# Nanobody design against 7-carboxy-7-deazaguanine synthase

The target is 7-carboxy-7-deazaguanine synthase from unclassified Elusimicrobiota.

Target sequence: MTGRILEIFSSIQGEGIYAGTPMVFVRFTGCNLNCDYCDTPESQKLEKGNILTTEEIISKIEQELSLSKKTSIISFTGGEPVLHAEIISDIIHNFKSKGIKSYIDTNGTLCENFSKIVDIIDYVAMDIKLPSSCEAEFWREHLEFLKMSKNKTFIKIVLTAKTAYNEFRKAIEIIEQVDSSIPLVLQPVTVIRNIEPMPFDVVRAFRKLAEEKLANVSIIPQTHKKKGIR

Starting nanobody, numbered sequentially along the chain: EVQLVESGGGVVQPGGSLRLSCAASGFTFEDYDMSWVRQAPGKGPEWVSRISSYDGATYYADSVKGRFTISRDNSKNTLYLQMNSLRPEDTALYYCARWLPLPLLLDSSSQGTLVTVSS

The predicted pose of the binder on its target:
């Protein structure tokens, strides 16, 4: 079995509630979405990656893990890693007996593919993709995806200058419908788009709106951009 | 490596006060929301309080509102919990953590600090 891999590398998680955690990142190519704030646009196109066998991917992961004994998490990322659910399943099974945990960063839209790995993945960072940033609505898919994984999932919503009250409220309602205690991370876009940082008070206003319905809301800017890490 | 070391626990009479401290190292403390979690004998973990890294906003469980105050000193990489008007049901092992959800908190290598409230 082969996968198309843009890069495999060791770094510090820069996003979400696990920010600051050392991980081995496996970045796949290919994505089913074309979002305007994507910070790895080269990962959206399948032709950009190298074709590797499962064994070659495992070998490269082992090489990265050997460089630090503190790293015990493999992060599956890319464009949309859930497109590669079968190869991810093989990778997870190889490392599970070695005490290595699995983390996946997903756009939360490919429910059928995700169902193949949901029982074996340890941590899920799920985006809710707002229509203002993507060309389509995925409300039904997001709800279905979150119902599958709620116990191991935190939600990330990227806030941009285009973010509207109504679409944001809809995202909050989806989370509340599943479980109001699911952690929500609001991630303001500050660097990638040459856009002025969102005003401090605007970000706080979105947090306050979310807190009307949700128990665990935090604002976490991207930290890996500040450190110059990939 | 991330290290969180709690201190300041002890035995106190009902209505008394304690101040807990949490010394943090191995990460950029000021970038993270911090929380206190407690575990009473024979019970699961219970979230107590959180302070935002973004703006210092504070959050409390209903059981401790008005009695407990969370604070942080980013220059000392230290988190605090001022506990006033203590009750016997506050008896627990208290942990600090960078975050919720609770499973990540339980993966911490910290030992916690024991608070015992007894008459």

All structures and outcomes here are computed predictions rather than measurements, and real binding may differ.

## Around target Ile17 and Lys226

Q: Binder Trp99 packs against target Ile17, Ser218 and Ile220. True or false: Trp99 to Phe weakens predicted binding.

A: False; predicted binding improves, and this variant becomes the current lead. Phe99 keeps both isoleucine contacts and trades target Ser218 for Ala19, while binder Leu100 gains target Asn216. The smaller ring may let the loop settle differently.

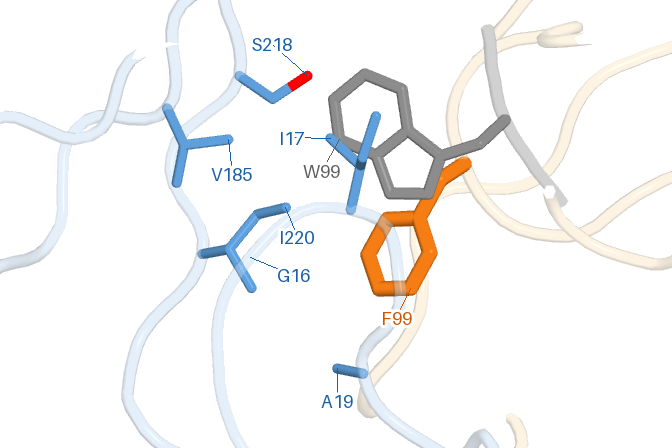
Binder Trp99 (gray) to Phe (orange), with target residues including Ile17, Ala19, Ser218 and Ile220 in blue. Each close-up shows one of several predicted models, with close polar atoms joined by dashes; the description keeps to bonds found in a majority of the models.

Q: Binder Asp31 forms salt bridges with target Lys226 and Lys227. Does Asp31 to Tyr enhance predicted affinity over the current lead?

A: No, it is greatly diminished, and the lead stands. No reliable binding pose emerges, possibly because neutral tyrosine cannot replace the charge pairing.

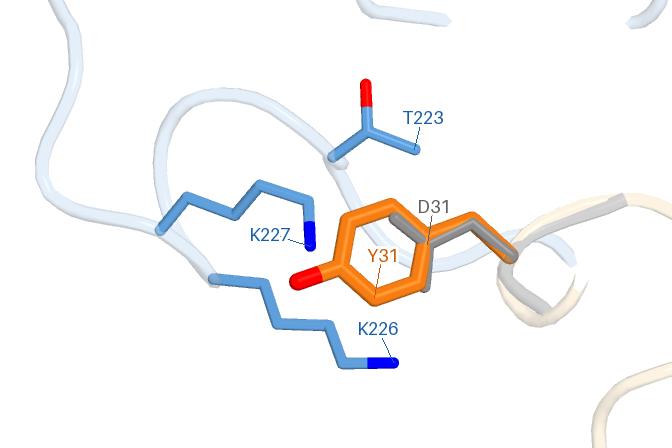
Asp31 to Tyr, overlaid on the earlier pose, near target Thr223, Lys226 and Lys227.

## Target Tyr18 and the Phe200 helix

Q: Binder Leu105 has no consistent target contact. Is the Leu105 to Ile variant a stronger binder?

A: No, it is predicted to bind about as well, and is not kept. Ile105 reaches target Tyr18, but binder Leu100 loses target Asn216, so the effects may cancel.

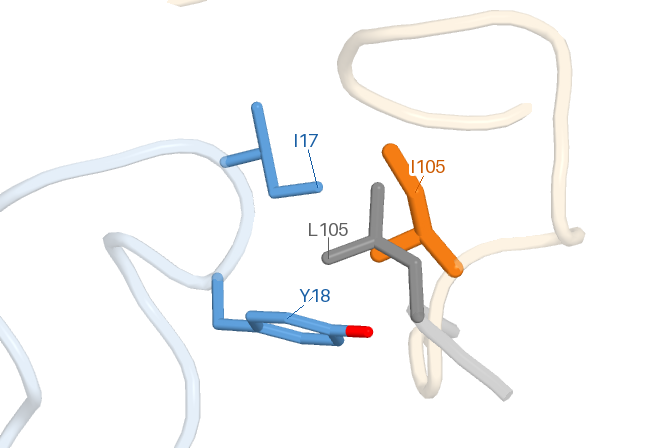
Leu105 to Ile beside target Ile17 and Tyr18.

Q: Binder Tyr54 rests against target Phe200, Val203, Arg204, Ile219 and Pro221. Is binding diminished by Tyr54 to Asp?

A: Yes, predicted binding falls sharply, so Tyr54 stays. The variant cannot be placed with confidence. A short, charged side chain probably suits this largely hydrophobic patch poorly.

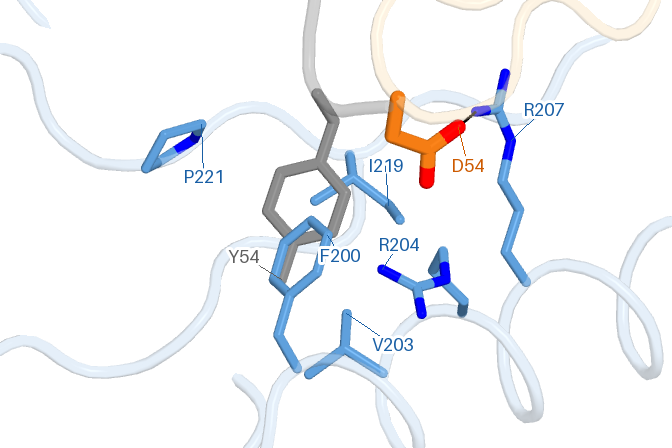
Tyr54 to Asp among target Phe200, Val203, Arg204, Ile219 and Pro221.

## Along the target loop around Ala19

Q: Binder Phe99 touches target Ile17, Ala19 and Ile220, while binder Leu106 has no regular partner. What do Phe99 to Trp and Leu106 to Glu together do to affinity?

A: They raise predicted affinity, and both enter the current lead. The binder shifts, with Trp99 against target Ser218 and Glu106 just grazing target Lys70 and Ser72. Binder Tyr32 and Arg98 gain hydrogen bonds to the backbone of target Ala19, while binder Asp31 loses its bridge to target Lys226.

With Trp99 restored, only Glu106 distinguishes this lead from the start. That suggests the glutamate helps, though its faint contacts do not explain how.

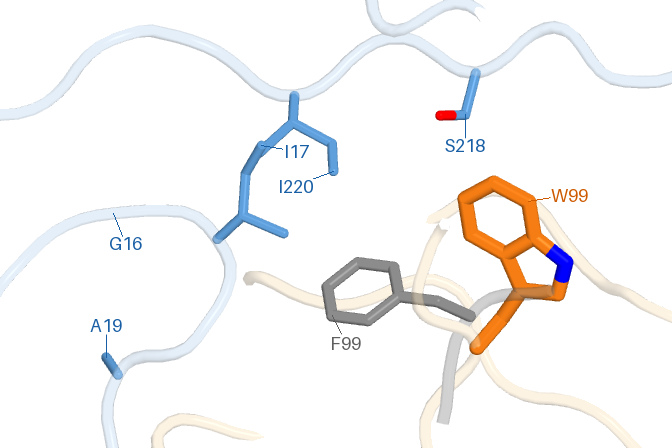
Phe99 to Trp near target Ile17, Ala19, Ser218 and Ile220.

Q: Binder Tyr32 hydrogen-bonds to the backbone of target Gly16 and Ala19. What is the impact of Tyr32 to Met on binding strength?

A: Predicted strength decreases, and the change is dropped. Met32 only leans on target Ala19, the pose moves, and binder Arg98 loses its bond to that residue. The missing tyrosine hydroxyl is a likely cause.

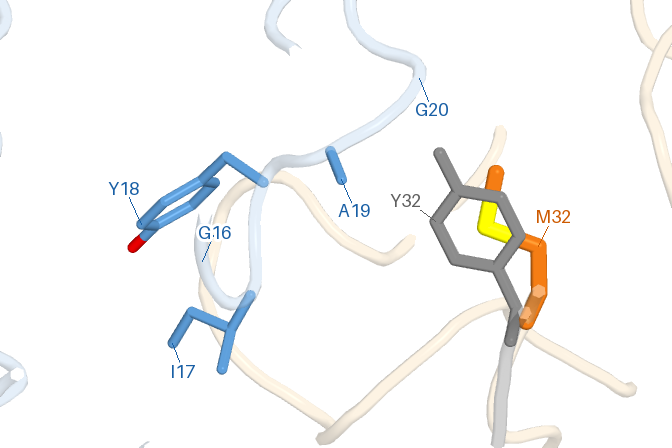
Tyr32 to Met along target Gly16 through Gly20.

## The target helix and the surface around Tyr123

Q: Binder Tyr54 covers the target's Phe200 patch, and binder Tyr59 both packs against and hydrogen-bonds to target Glu211. True or false: Tyr54 to Phe with Tyr59 to Leu binds less well than the current lead.

A: True, it is expected to bind far less well, and neither change is kept. No dependable complex is predicted. Both hydroxyls and one ring disappear, but this step cannot show which loss matters.

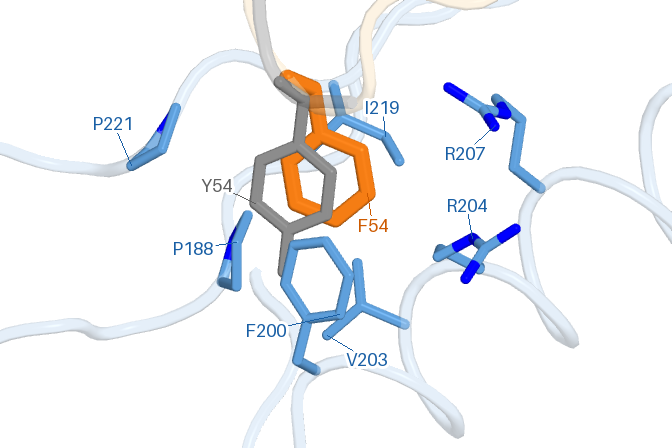
Tyr54 to Phe, overlaid on the earlier pose, near target Phe200, Val203, Ile219 and Pro221.

Q: Binder Leu102 contacts target Tyr123, Lys152, Thr153 and Phe154, and its backbone hydrogen-bonds to target Tyr18. Does Leu102 to Val enhance affinity?

A: No, computed affinity is much diminished, so Leu102 remains. The pose becomes uncertain. Valine is also hydrophobic, but being shorter and branched nearer the backbone, it may fail to reach the same surface.

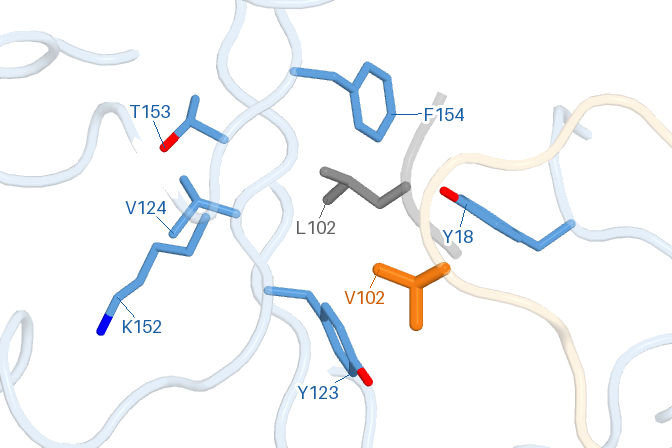
Leu102 to Val, overlaid on the earlier pose, with target Tyr18, Tyr123 and Lys152 through Phe154.

Q: Binder Leu104 nestles against target Tyr18, Ile73 and Tyr123. Is the Leu104 to Asn variant a stronger binder?

A: No, it is predicted to be far weaker and is set aside. It finds no convincing placement, plausibly because burying a polar amide among these hydrophobic groups is costly.

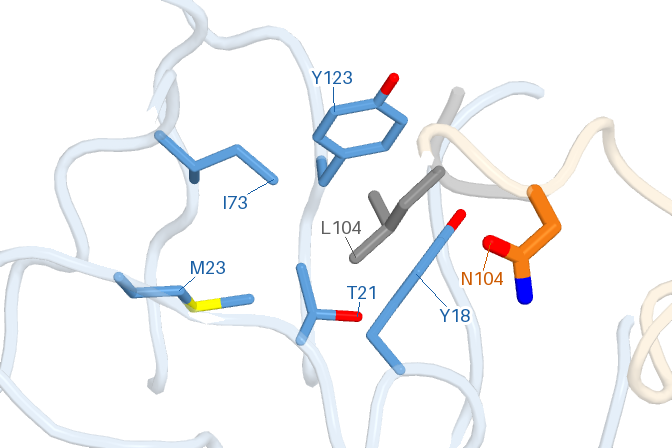
Leu104 to Asn near target Tyr18, Ile73 and Tyr123.

Q: Binder Tyr59 lies against target Glu211 and hydrogen-bonds to it. Is binding diminished by Tyr59 to Pro?

A: Yes, modelled binding drops steeply, and the lead is unchanged. No trustworthy pose results. Proline removes the aromatic ring and hydroxyl, and may also distort the binder's backbone.

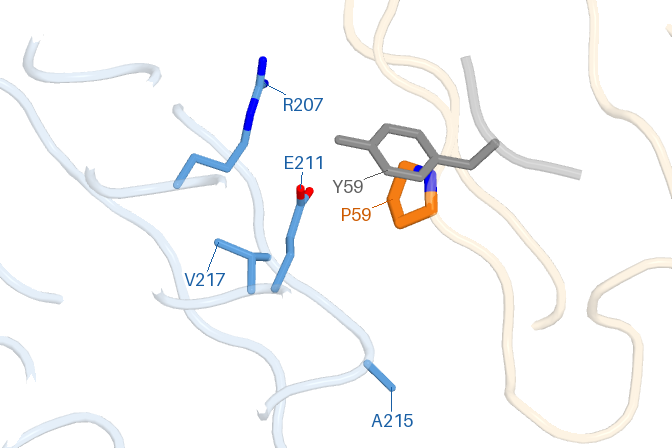
Tyr59 to Pro near target Arg207, Glu211 and Val217.

Q: Binder Leu104 still meets target Tyr18, Ile73 and Tyr123. What does Leu104 to Trp do to affinity?

A: It lowers predicted affinity greatly and is not adopted. The binding arrangement is unresolved, but tryptophan is probably too bulky. Together with the asparagine result, this suggests that both size and hydrophobicity matter here.

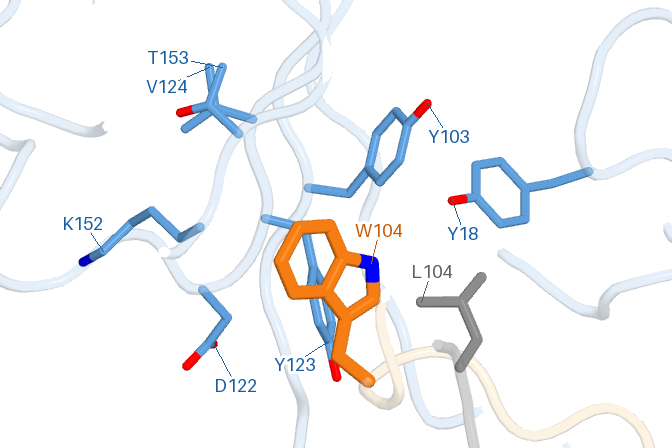
Leu104 to Trp, overlaid on the earlier pose, near target Tyr18, Tyr103 and Tyr123.

Q: Binder Tyr54 occupies the target's Phe200 patch, and binder Leu104 its Ile73 patch. How does Tyr54 to Asp with Leu104 to Gly affect binding strength?

A: Expected strength decreases severely, and both changes are discarded. Again there is no reliable pose. Glycine presumably gives up useful packing, but Asp54 alone is already very damaging, so glycine's share is unknown.

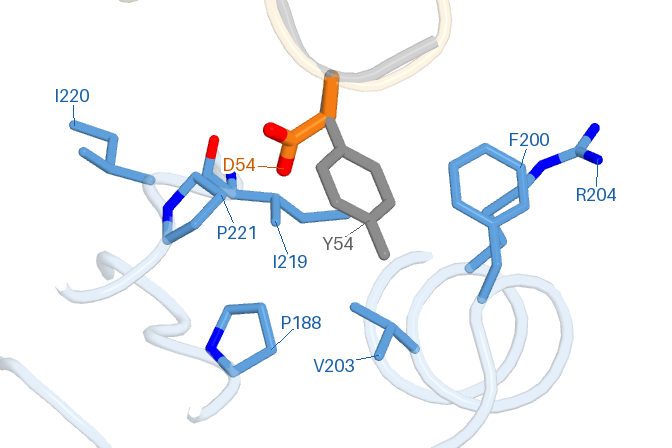
Tyr54 to Asp, overlaid on the earlier pose, with target Phe200, Val203, Ile219 and Pro221.

## Target Tyr18 and the Val217 strand

Q: Binder Leu100 packs against target Ile17 and Tyr18. True or false: with Leu100 to Asp, the binder no longer binds as well as the current lead.

A: False; it is predicted to bind far better and becomes the current lead. Asp100 stays against target Tyr18 and adds a hydrogen bond to it. Binder Trp99 gains target Ile17 and Pro183, and binder Leu102 gains packing with target Tyr18. Some contacts go, including binder Arg98's bond to target Ala19, but the new bond and rearranged packing likely outweigh them.

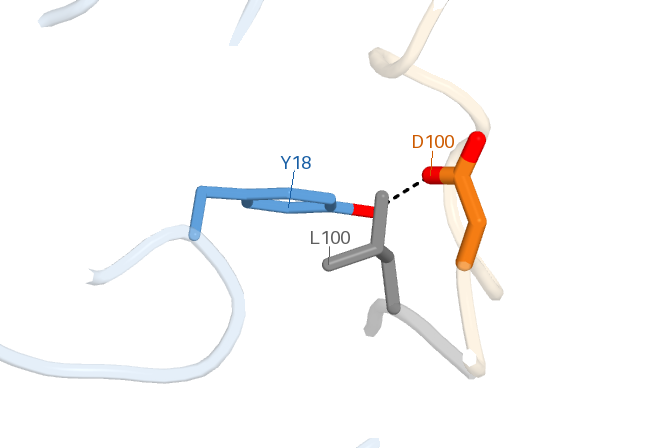
Leu100 to Asp beside target Tyr18, with the old binder overlaid on the new pose.

Q: Binder Trp99 now touches target Ile17, Pro183, Asn216 and Ser218. Does Trp99 to Lys enhance affinity?

A: No, predicted affinity is heavily diminished, so Trp99 stays. The variant has no well-defined pose. A flexible, charged chain probably cannot supply the flat packing surface that tryptophan and phenylalanine both offer.

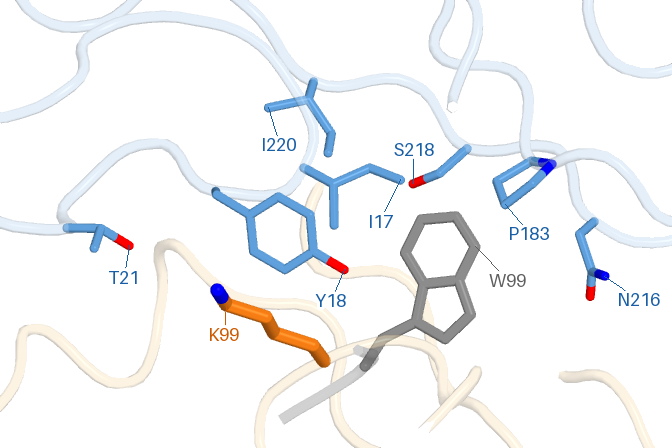
Trp99 to Lys, overlaid on the earlier pose, near target Ile17, Pro183, Asn216 and Ser218.

Q: Binder Arg50 hydrogen-bonds to the backbone of target Val217. Is the Arg50 to Leu variant a stronger binder?

A: No, it is modelled as much weaker, and the lead holds. Its position on the target is uncertain. Leucine's side chain cannot donate that hydrogen bond, which may explain the loss.

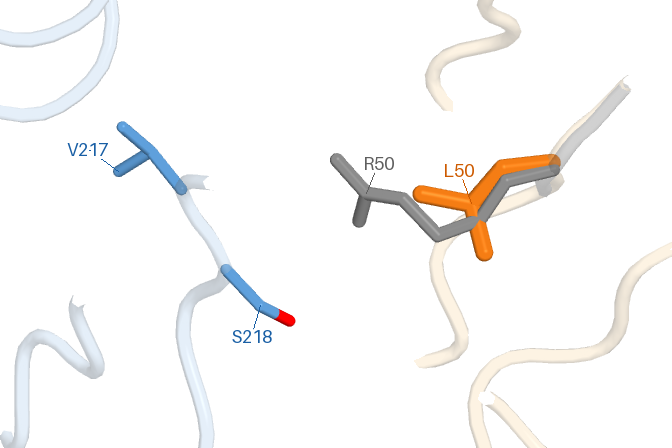
Arg50 to Leu, overlaid on the earlier pose, beside target Val217 and Ser218.

## The whole interface

The best design carries Leu100 to Asp and Leu106 to Glu. It is predicted to bind far better than the start, with a confidently modelled interface.

Final sequence: EVQLVESGGGVVQPGGSLRLSCAASGFTFEDYDMSWVRQAPGKGPEWVSRISSYDGATYYADSVKGRFTISRDNSKNTLYLQMNSLRPEDTALYYCARWDPLPLLEDSSSQGTLVTVSS

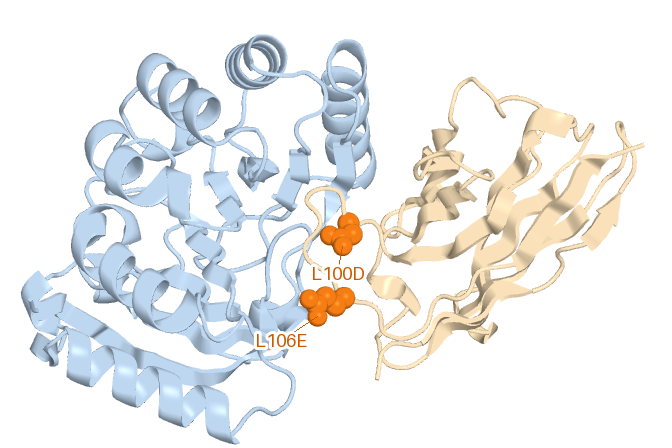
The final complex, with the target pale blue, the binder pale orange and the side chains that differ from the start as orange spheres.

In the binder's long loop, the predictions favor an aromatic ring at 99, an aspartate at 100 that hydrogen-bonds to target Tyr18, and leucines at 102 and 104 against the surface around target Tyr123. Glutamate is favored at binder position 106 for unclear reasons, while 105 accepts leucine or isoleucine.

Along the target helix, they favor keeping binder Tyr54 on the hydrophobic patch and binder Tyr59 at target Glu211. Binder Tyr32 and Arg50 supply hydrogen bonds to the target backbone. Binder Asp55 pairs with target Arg204 and Arg207, and binder Asp33 bonds to target Ser218, though no step tests either.

The predictions argue against charge at binder positions 54 and 99, a shorter side chain at 102, a polar or oversized one at 104, proline at 59, tyrosine at 31, and loss of the hydrogen-bond donors at 32 and 50.